# Shaping a minibinder for a Massilia PIN domain

The target is a PIN domain-containing protein from an unclassified Massilia.

Target sequence: MGLILFDTCILIDAGHGLAEALGELAYYPSADWAISSITWIEMIVGAQAGEEEETVRFLQTFQILELDQAIAAEAAAVRRHSVRSTPKIALADAIILATAKVHGLTFITRNTRDFKGKNVRIPYELRPSTTFSAVNIAPPP

Starting binder: MDFKELKEKLIKALEKLIKKAKKSGNHFFARMLKNMLKLVKKMHGDGNKKSQKWLESIRRFIKKLKKIFGDFFDDFGFDFDDD

Predicted complex (target, then binder):
Amino acid sequence: MGLILFDTCILIDAGHGLAEALGELAYYPSADWAISSITWIEMIVGAQAGEEEETVRFLQTFQILELDQAIAAEAAAVRRHSVRSTPKIALADAIILATAKVHGLTFITRNTRDFKGKNVRIPYELRPSTTFSAVNIAPPP
Amino acid sequence: MDFKELKEKLIKALEKLIKKAKKSGNHFFARMLKNMLKLVKKMHGDGNKKSQKWLESIRRFIKKLKKIFGDFFDDFGFDFDDD
């Protein structure tokens, strides 16, 4: 199974037109696209009025990986381990990372602070400012 | 097709798609296309293979978005898709 788990930030960046996010999605076969149910929730919550149906259509192209007890247990472990860290990983992020870990998936994110591991791919980073400039670009495979 | 030709065709296709998306009320799709148009317009053809591959990735992504949201009758005018 060659599923790729995309973090919410990548989908948001693609919606903003960031070329590196668009290129990352386009590089993989859409049959391999997966998201956590948490990402589904976050995207629907952020949808502009009148765009809910189109947002759902886009999200339905992804395989949605549901929060089950195995993922919940792993998320608890991830969050408990981070409790000494500043900042502590948010629960939503812990669930998304746990989803990737339980399913053994490559996880695509730009969040270098909270997500580390052999299966985490960081295709780009954004520099803070009023501009959204991608840096540290890792070419698509 | 070279970078300049691909860029020009992609800009024209994006402008056409944006109009159709707005007319059909597909504002999510229109916003994505508008942002992609802004990025494509700023791209430079400096003989770099990376720039060419990047435009082709954007073209493929637009095709996927069209399939997702394309309730329109459209002959997109993506003639480079019919090769």

Every structure and effect on binding described here is a computed best guess, and none has been measured.

## The binder's second and third helices

Q: The starting binder has no reliable docked position, so no contacts can be assigned. What do p.Leu39Tyr in helix 2 and p.Phe61Tyr in helix 3 do?

A: The pair underperforms in silico. The binder remains unplaced, leaving no contacts to explain why.

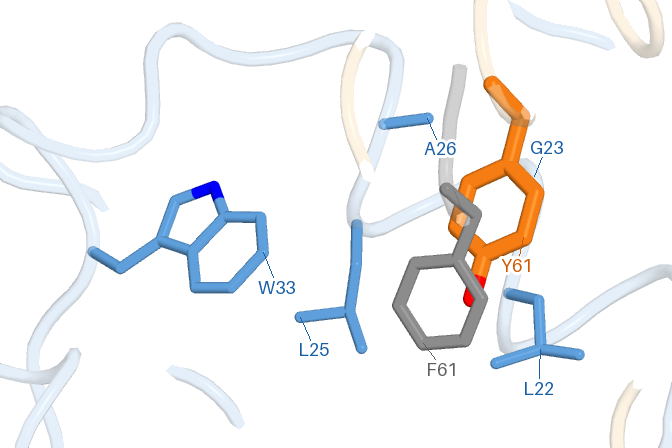
Binder p.Phe61Tyr with target Leu22, Ala26 and Trp33, the old side chain in gray, the new in orange and the target in blue. These views use one predicted model apiece and draw its polar contacts as dashes; the description keeps to bonds found in a majority of the models.

Q: How about p.Arg31Lys in helix 2 with p.Phe69Tyr in helix 3, again at positions without known partners?

A: These conservative substitutions are predicted to be damaging. Docking stays uncertain, and the starting design remains the current lead.

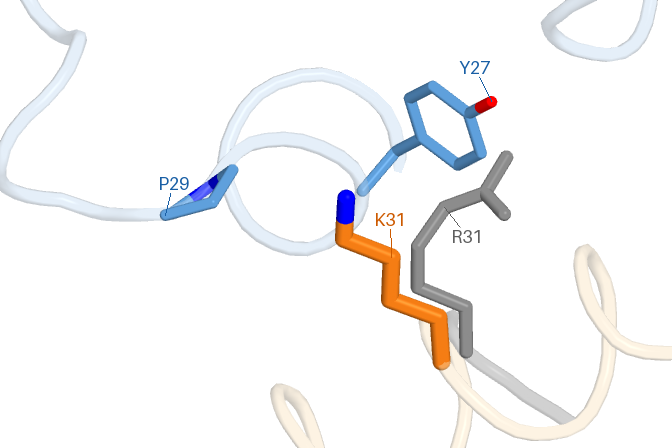
Binder p.Arg31Lys with target Tyr27 and Pro29, the old binder overlaid on the new pose.

Q: Ser57, in helix 3, has no assignable contacts either. What comes of p.Ser57Asn?

A: It is predicted to be advantageous and becomes the current lead, now with a well-defined pose. Asn57 hydrogen-bonds to the target backbone at Ala26 and Tyr27 and rests against Ala26, Tyr28 and Pro29. Its amide probably reaches backbone groups that the shorter serine cannot.

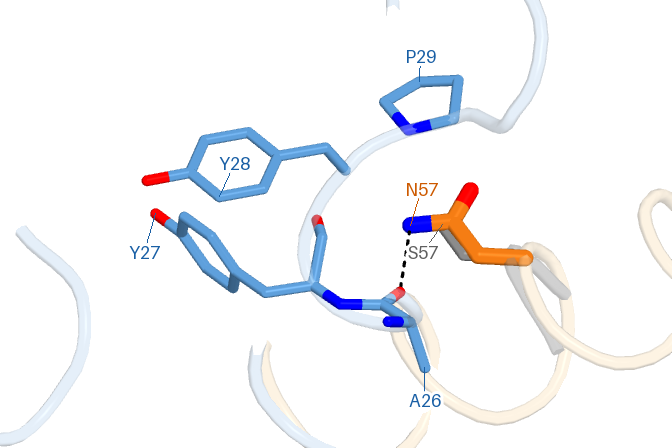
Binder p.Ser57Asn with target Ala26, Tyr27, Tyr28 and Pro29, the old binder overlaid on the new pose.

## Around target Phe58 and Glu54

Q: Met32, in binder helix 2, lies against target Leu22 and Phe58. What happens with p.Met32Ile?

A: It is predicted to be tolerated, with no clear gain, and is not kept. Ile32 touches target Leu22 and Gly15 but leaves Phe58. Binder Lys53 picks up target Tyr27, while binder Arg31 loses target His16 and binder Asn35 loses its bond to target Gly17. The gains and losses may simply cancel.

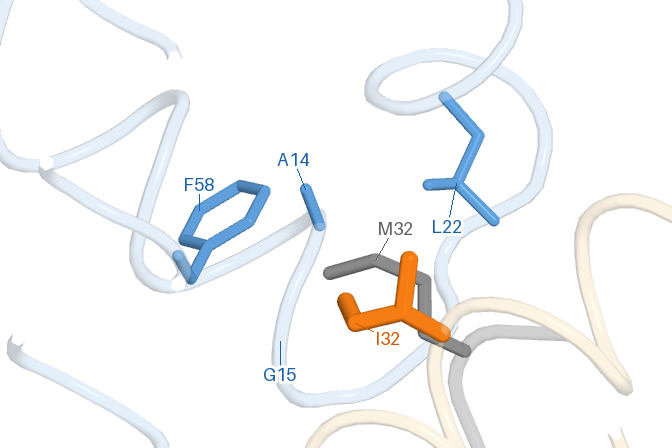
Binder p.Met32Ile with target Gly15, Leu22 and Phe58.

Q: Binder Phe28 touches target Gly15, Glu51, Glu54 and Phe58, and its backbone bonds to Glu54. Binder Ile68, in helix 3, meets target Arg57, Gln60 and Thr61. How do p.Phe28Met and p.Ile68Ala fare?

A: They outperform the current lead in silico, and both are carried forward. Met28 trades target Gly15 for Thr55, while Ala68 has only a bond from its backbone to target Arg57.

Elsewhere, binder Met36 gains target Leu22 and binder Phe69 gains target Glu54. Binder Phe29 stops packing on target Glu54 and Phe58, and binder Lys50 loses its bond to target Pro140. A flexible methionine and a smaller alanine may let the helices reseat, though their effects cannot be separated.

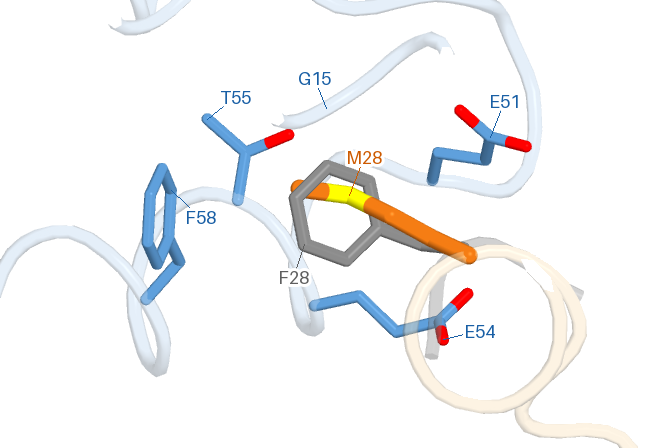
Binder p.Phe28Met with target Glu51, Glu54, Thr55 and Phe58.

Q: Binder His27 bonds to target Glu54 through its backbone, and binder Phe69 leans on target Glu54 and Arg57. What if p.His27Phe and p.Phe69His swap the two rings?

A: The swap is predicted to be damaging and is dropped. Phe27 keeps the backbone bond, but His69 touches only target Arg57. The smaller, more polar ring may cover this surface less well, although Phe27 could also contribute.

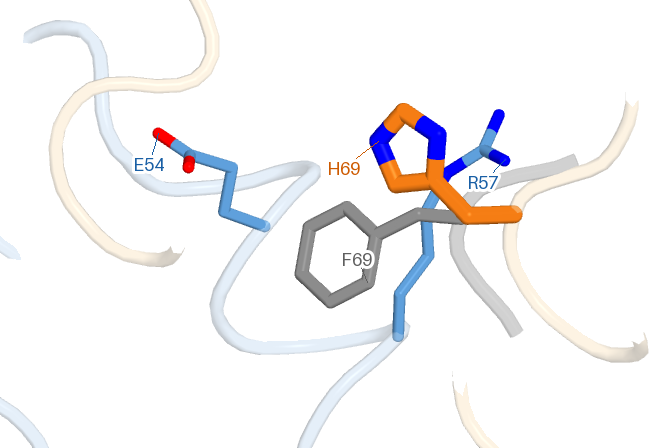
Binder p.Phe69His with target Glu54 and Arg57.

Q: Binder Met28 sits among target Glu51, Glu54, Thr55 and Phe58. What does p.Met28Tyr do on its own?

A: It underperforms badly in silico, and the model can no longer place the binder. Since phenylalanine docked here in an earlier design, the ring alone seems an unlikely culprit. The hydroxyl may be too polar or reach too far.

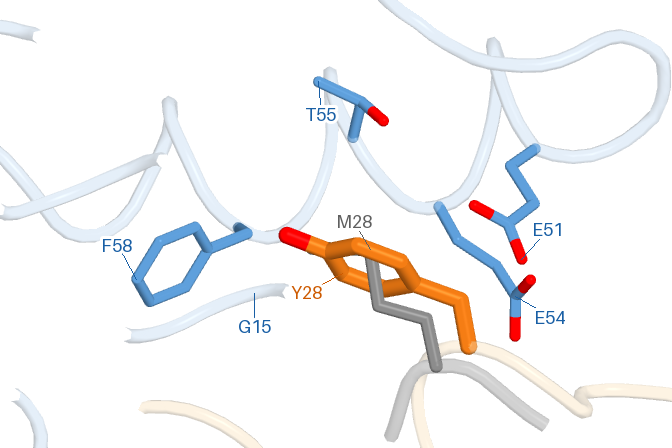
Binder p.Met28Tyr with target Glu51, Glu54, Thr55 and Phe58.

Q: Binder Arg31 forms a salt bridge with target Glu51, bonds to the Gly15 backbone and touches His16. Next to it, binder Met32 covers target Leu22 and Phe58. What follows from p.Arg31Trp with p.Met32Tyr?

A: The pair is predicted to be severely damaging, leaving no dependable pose. Tryptophan cannot form the salt bridge, and two adjacent large rings may crowd the interface.

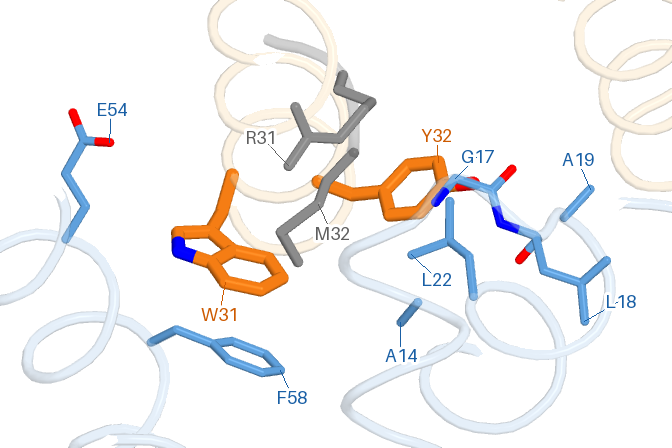
Binder p.Arg31Trp and p.Met32Tyr with target Gly17, Leu22, Glu54 and Phe58.

Q: With binder Met28 in its site beside target Phe58 and binder Met36 on target Leu22, how do p.Met28Asn and p.Met36Tyr perform?

A: They underperform by a wide margin in silico, and docking becomes uncertain. Asparagine is probably too short and polar to replace methionine's packing, but Tyr36 may be disruptive too.

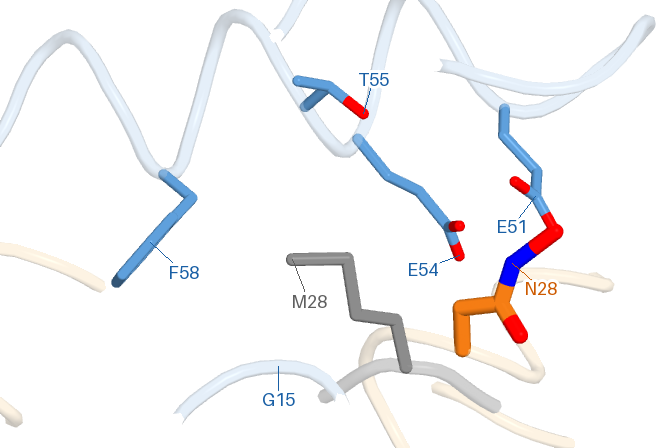
Binder p.Met28Asn with target Glu51, Glu54, Thr55 and Phe58.

## Target backbone sites and the Leu22 patch

Q: Binder Lys64, in helix 3, bonds to the target backbone at Ser30 and Thr61 and lies against Thr61. Binder Gly70, in the following loop, has no steady partner. What about p.Lys64Leu with p.Gly70Glu?

A: This step is predicted to be damaging. Leu64 still touches target Thr61 but makes neither hydrogen bond, and Glu70 finds no partner. Losing lysine's amino group is the likelier cause, though replacing glycine could also strain the loop.

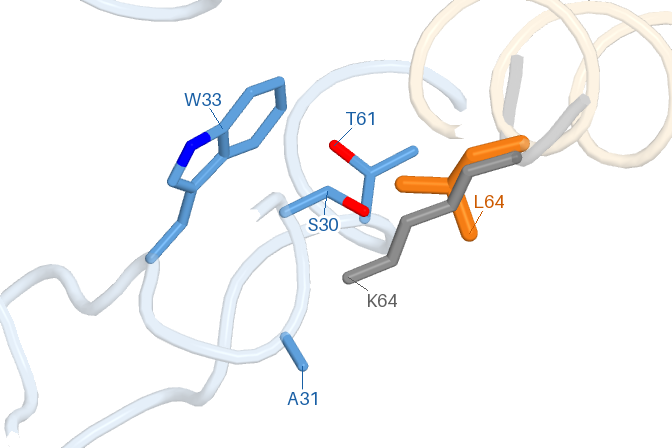
Binder p.Lys64Leu with target Ser30 and Thr61.

Q: Binder Arg31 engages target Gly15, His16 and Glu51, whereas binder Leu39 only grazes target Ala19 and Gly23. What is the effect of p.Arg31Thr plus p.Leu39Ser?

A: In silico they underperform heavily, with no settled pose. Threonine lacks arginine's reach and charge, which may matter more than Leu39's light contacts.

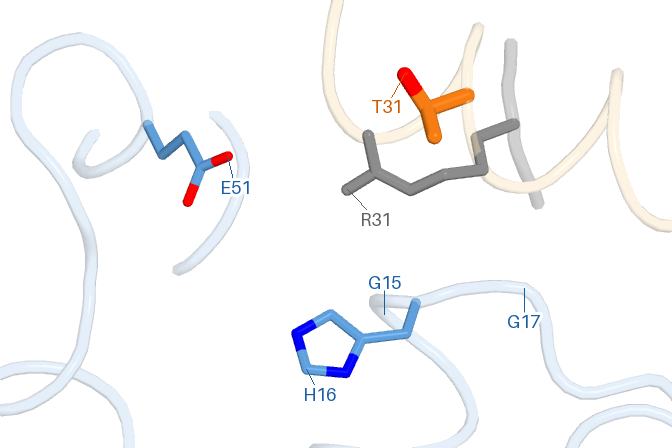
Binder p.Arg31Thr with target Gly15, His16 and Glu51.

Q: Binder Asn57 bonds to the target's Tyr27 backbone and touches Tyr28 and Pro29. What happens when p.Asn57Trp joins p.Arg31Ser, at the arginine paired with target Glu51?

A: The predicted damage is large, and the binder loses its defined position. Polar anchors on both helices are replaced at once, so either loss could be responsible.

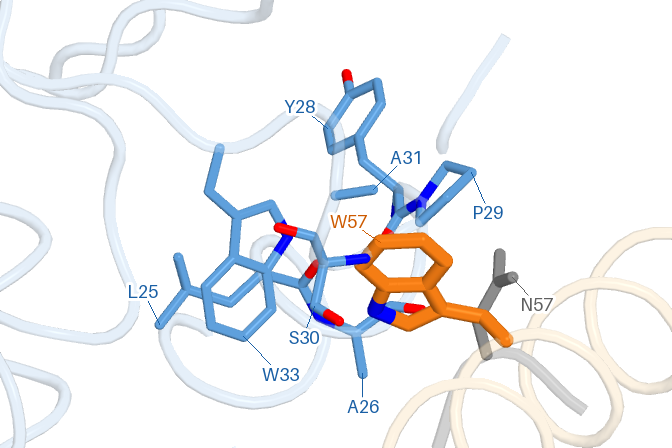
Binder p.Asn57Trp with target Ala26, Tyr28 and Pro29, the variant overlaid on the earlier pose.

Q: Binder Met32 rests on target Leu22 and Phe58, and binder Phe69 on target Glu54 and Arg57. How does p.Met32Glu with p.Phe69Tyr turn out?

A: It falls far below the current lead in silico and gives no trustworthy pose. Burying a carboxylate against two hydrophobic side chains is probably costly, although Tyr69 cannot be cleared.

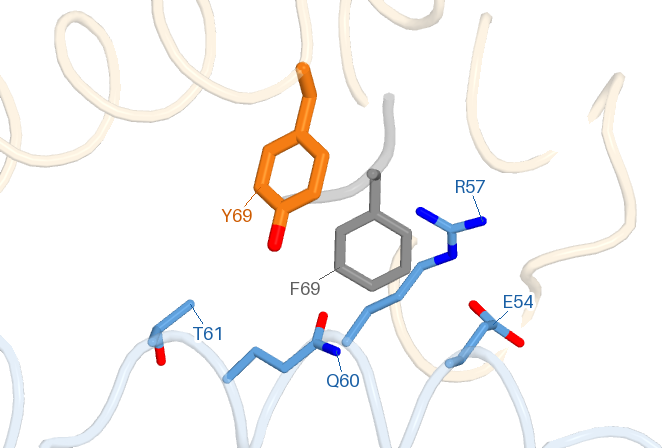
Binder p.Phe69Tyr with target Glu54 and Arg57, the variant overlaid on the earlier pose.

Q: One helical turn beyond Met32 and its Leu22 and Phe58 partners, binder Asn35 touches target Gly17 and bonds to its backbone. What do p.Met32Ile and p.Asn35Thr do together?

A: They are predicted to be strongly advantageous, and both enter the current lead. Ile32 touches target Gly15, Leu22 and Phe58. Thr35 preserves the Gly17 bond and adds packing on target Ala19 and Leu22, plausibly because it offers both a hydroxyl and a methyl group. Ile32 alone was neutral in an earlier background, which suggests a role for Thr35 or the pairing without isolating it.

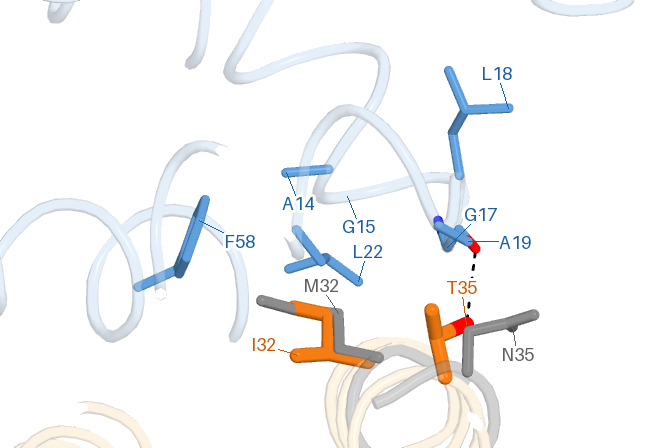
Binder p.Met32Ile and p.Asn35Thr with target Gly15, Gly17, Ala19, Leu22 and Phe58.

## The rim and the aromatic contacts

Q: Binder His27 reaches target Glu54 only through its backbone. What does p.His27Ser change?

A: It is predicted to be tolerated, performing about equally, and His27 stays. Ser27 hydrogen-bonds to target Glu51 instead, apparently an even trade.

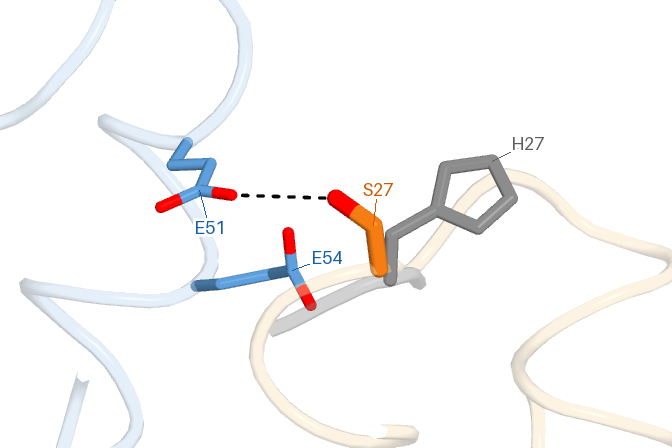
Binder p.His27Ser with target Glu51 and Glu54.

Q: Binder Phe72, in the loop after helix 3, makes no lasting target contact. How does p.Phe72Tyr compare?

A: The predicted effect is neutral, so the current lead stands. Tyr72 has no steady partner either, presumably leaving its hydroxyl nothing to contribute.

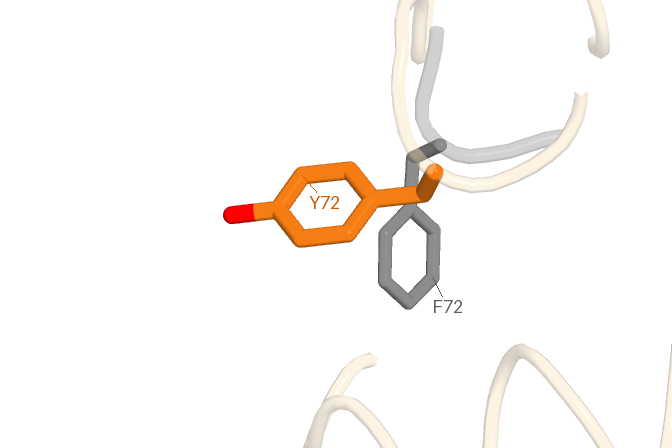
Binder p.Phe72Tyr, with no target residue close enough to draw.

Q: Binder Met28 packs against target Glu51, Glu54, Thr55 and Phe58, and binder Phe61 against target Trp33 and Phe58. What results from p.Met28Arg with p.Phe61Tyr?

A: The pair underperforms sharply in silico. Arg28 makes a salt bridge with target Glu51 and touches Gly15, but gives up methionine's packing and the backbone bond to Glu54. Tyr61 meets target Ser30, Trp33 and Thr61. Binder Met36 also loses target Leu22, and binder Phe69 loses target Glu54. Both substituted residues leave target Phe58, a loss the salt bridge seemingly cannot repay.

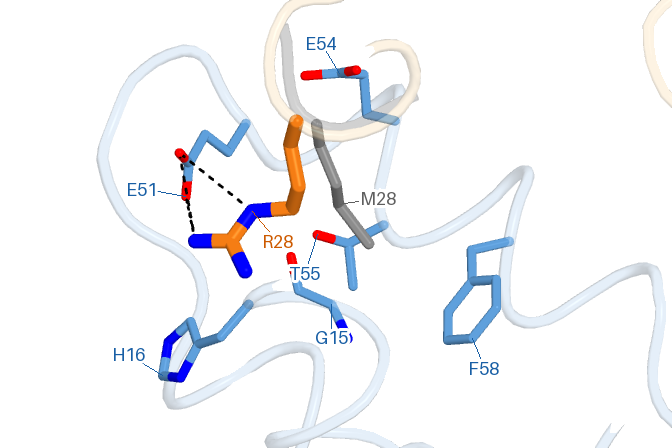
Binder p.Met28Arg with target Gly15, Glu51, Glu54 and Phe58.

Q: Binder Leu39 now touches target Leu22, and binder Lys64 both contacts and bonds to target Ser30 and Thr61. What about p.Leu39Tyr with p.Lys64Tyr?

A: They are predicted to be highly damaging, and no clear pose survives. Extra bulk at either position, or the loss of lysine's hydrogen bonds, could explain it.

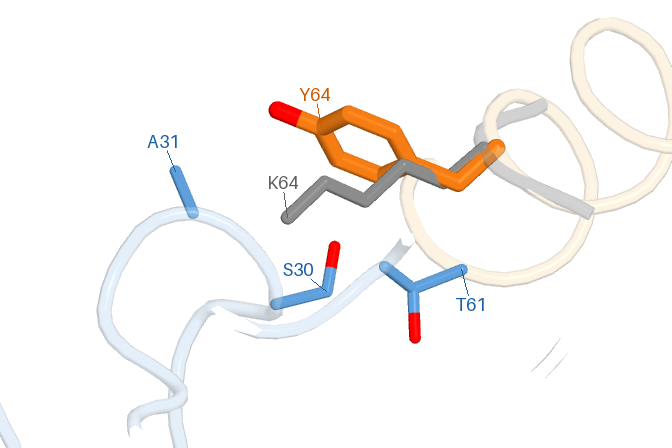
Binder p.Lys64Tyr with target Ser30, Ala31 and Thr61.

Q: Binder Phe29 bonds to target Glu54 through its backbone. Binder Trp54, in helix 3, covers target Gly23 and Ala26 and bonds to the Gly23 backbone. How do p.Phe29Lys and p.Trp54Phe fare?

A: They outperform the current lead in silico and are kept. Lys29 retains the backbone bond. Phe54 loses its hydrogen bond but adds target Tyr27 to its packing, and binder Asn57 gains contact with target Ala26. The smaller ring may sit more snugly, while lysine may suit the acidic surroundings; neither is tested alone.

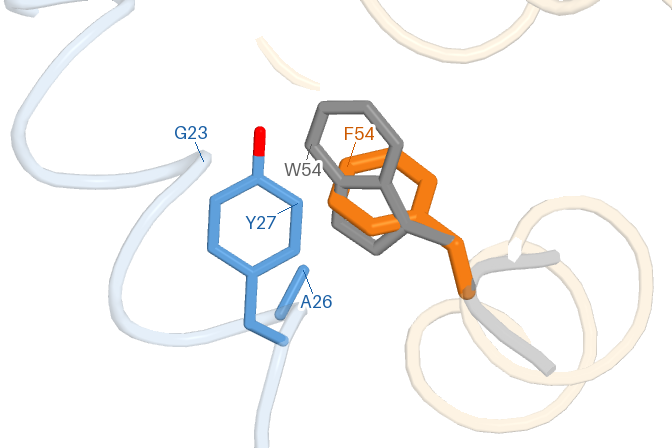
Binder p.Trp54Phe with target Gly23, Ala26 and Tyr27.

## What this target wants

The best design carries p.Phe28Met, p.Phe29Lys, p.Met32Ile, p.Asn35Thr, p.Trp54Phe, p.Ser57Asn and p.Ile68Ala. It far outperforms the start in silico and has a confidently modelled interface.

Final binder: MDFKELKEKLIKALEKLIKKAKKSGNHMKARILKTMLKLVKKMHGDGNKKSQKFLENIRRFIKKLKKAFGDFFDDFGFDFDDD

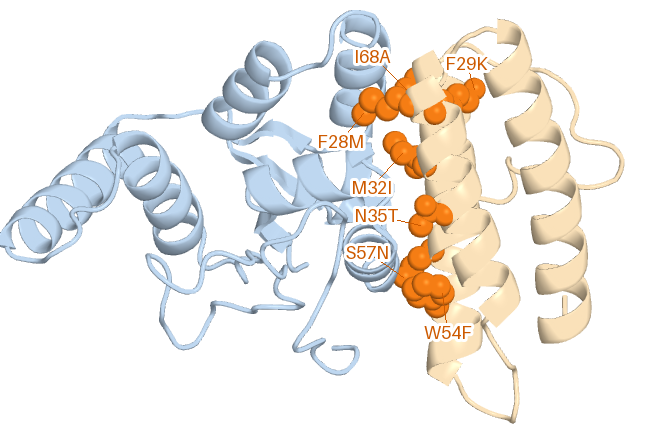
The final complex, with the target pale blue, the binder pale orange and side chains that differ from the start as orange spheres.

The predictions favor nonpolar cover for target Leu22 and Phe58, supplied by binder Met28, Ile32, Met36, Leu39 and Phe61. Binder Phe54 lies over target Gly23, Ala26 and Tyr27, while binder Ala68 and Phe69 meet target Arg57.

Around that packing, they favor polar side chains that reach the target backbone: binder Thr35 to Gly17, Asn57 to Ala26, Lys64 to Ser30 and Thr61, and Arg31 to Gly15. Arg31 also pairs with target Glu51, and the backbone of binder residues 27 to 29 bonds to target Glu54. Binder positions 27 and 72 allow some variation.

The predictions disfavor tyrosine at binder position 28 most directly. Evidence from paired substitutions also argues against polar or charged residues at 28 and 32, tyrosine at 36, 39 or 61, and replacing Arg31, Asn57, Lys64 or Phe69.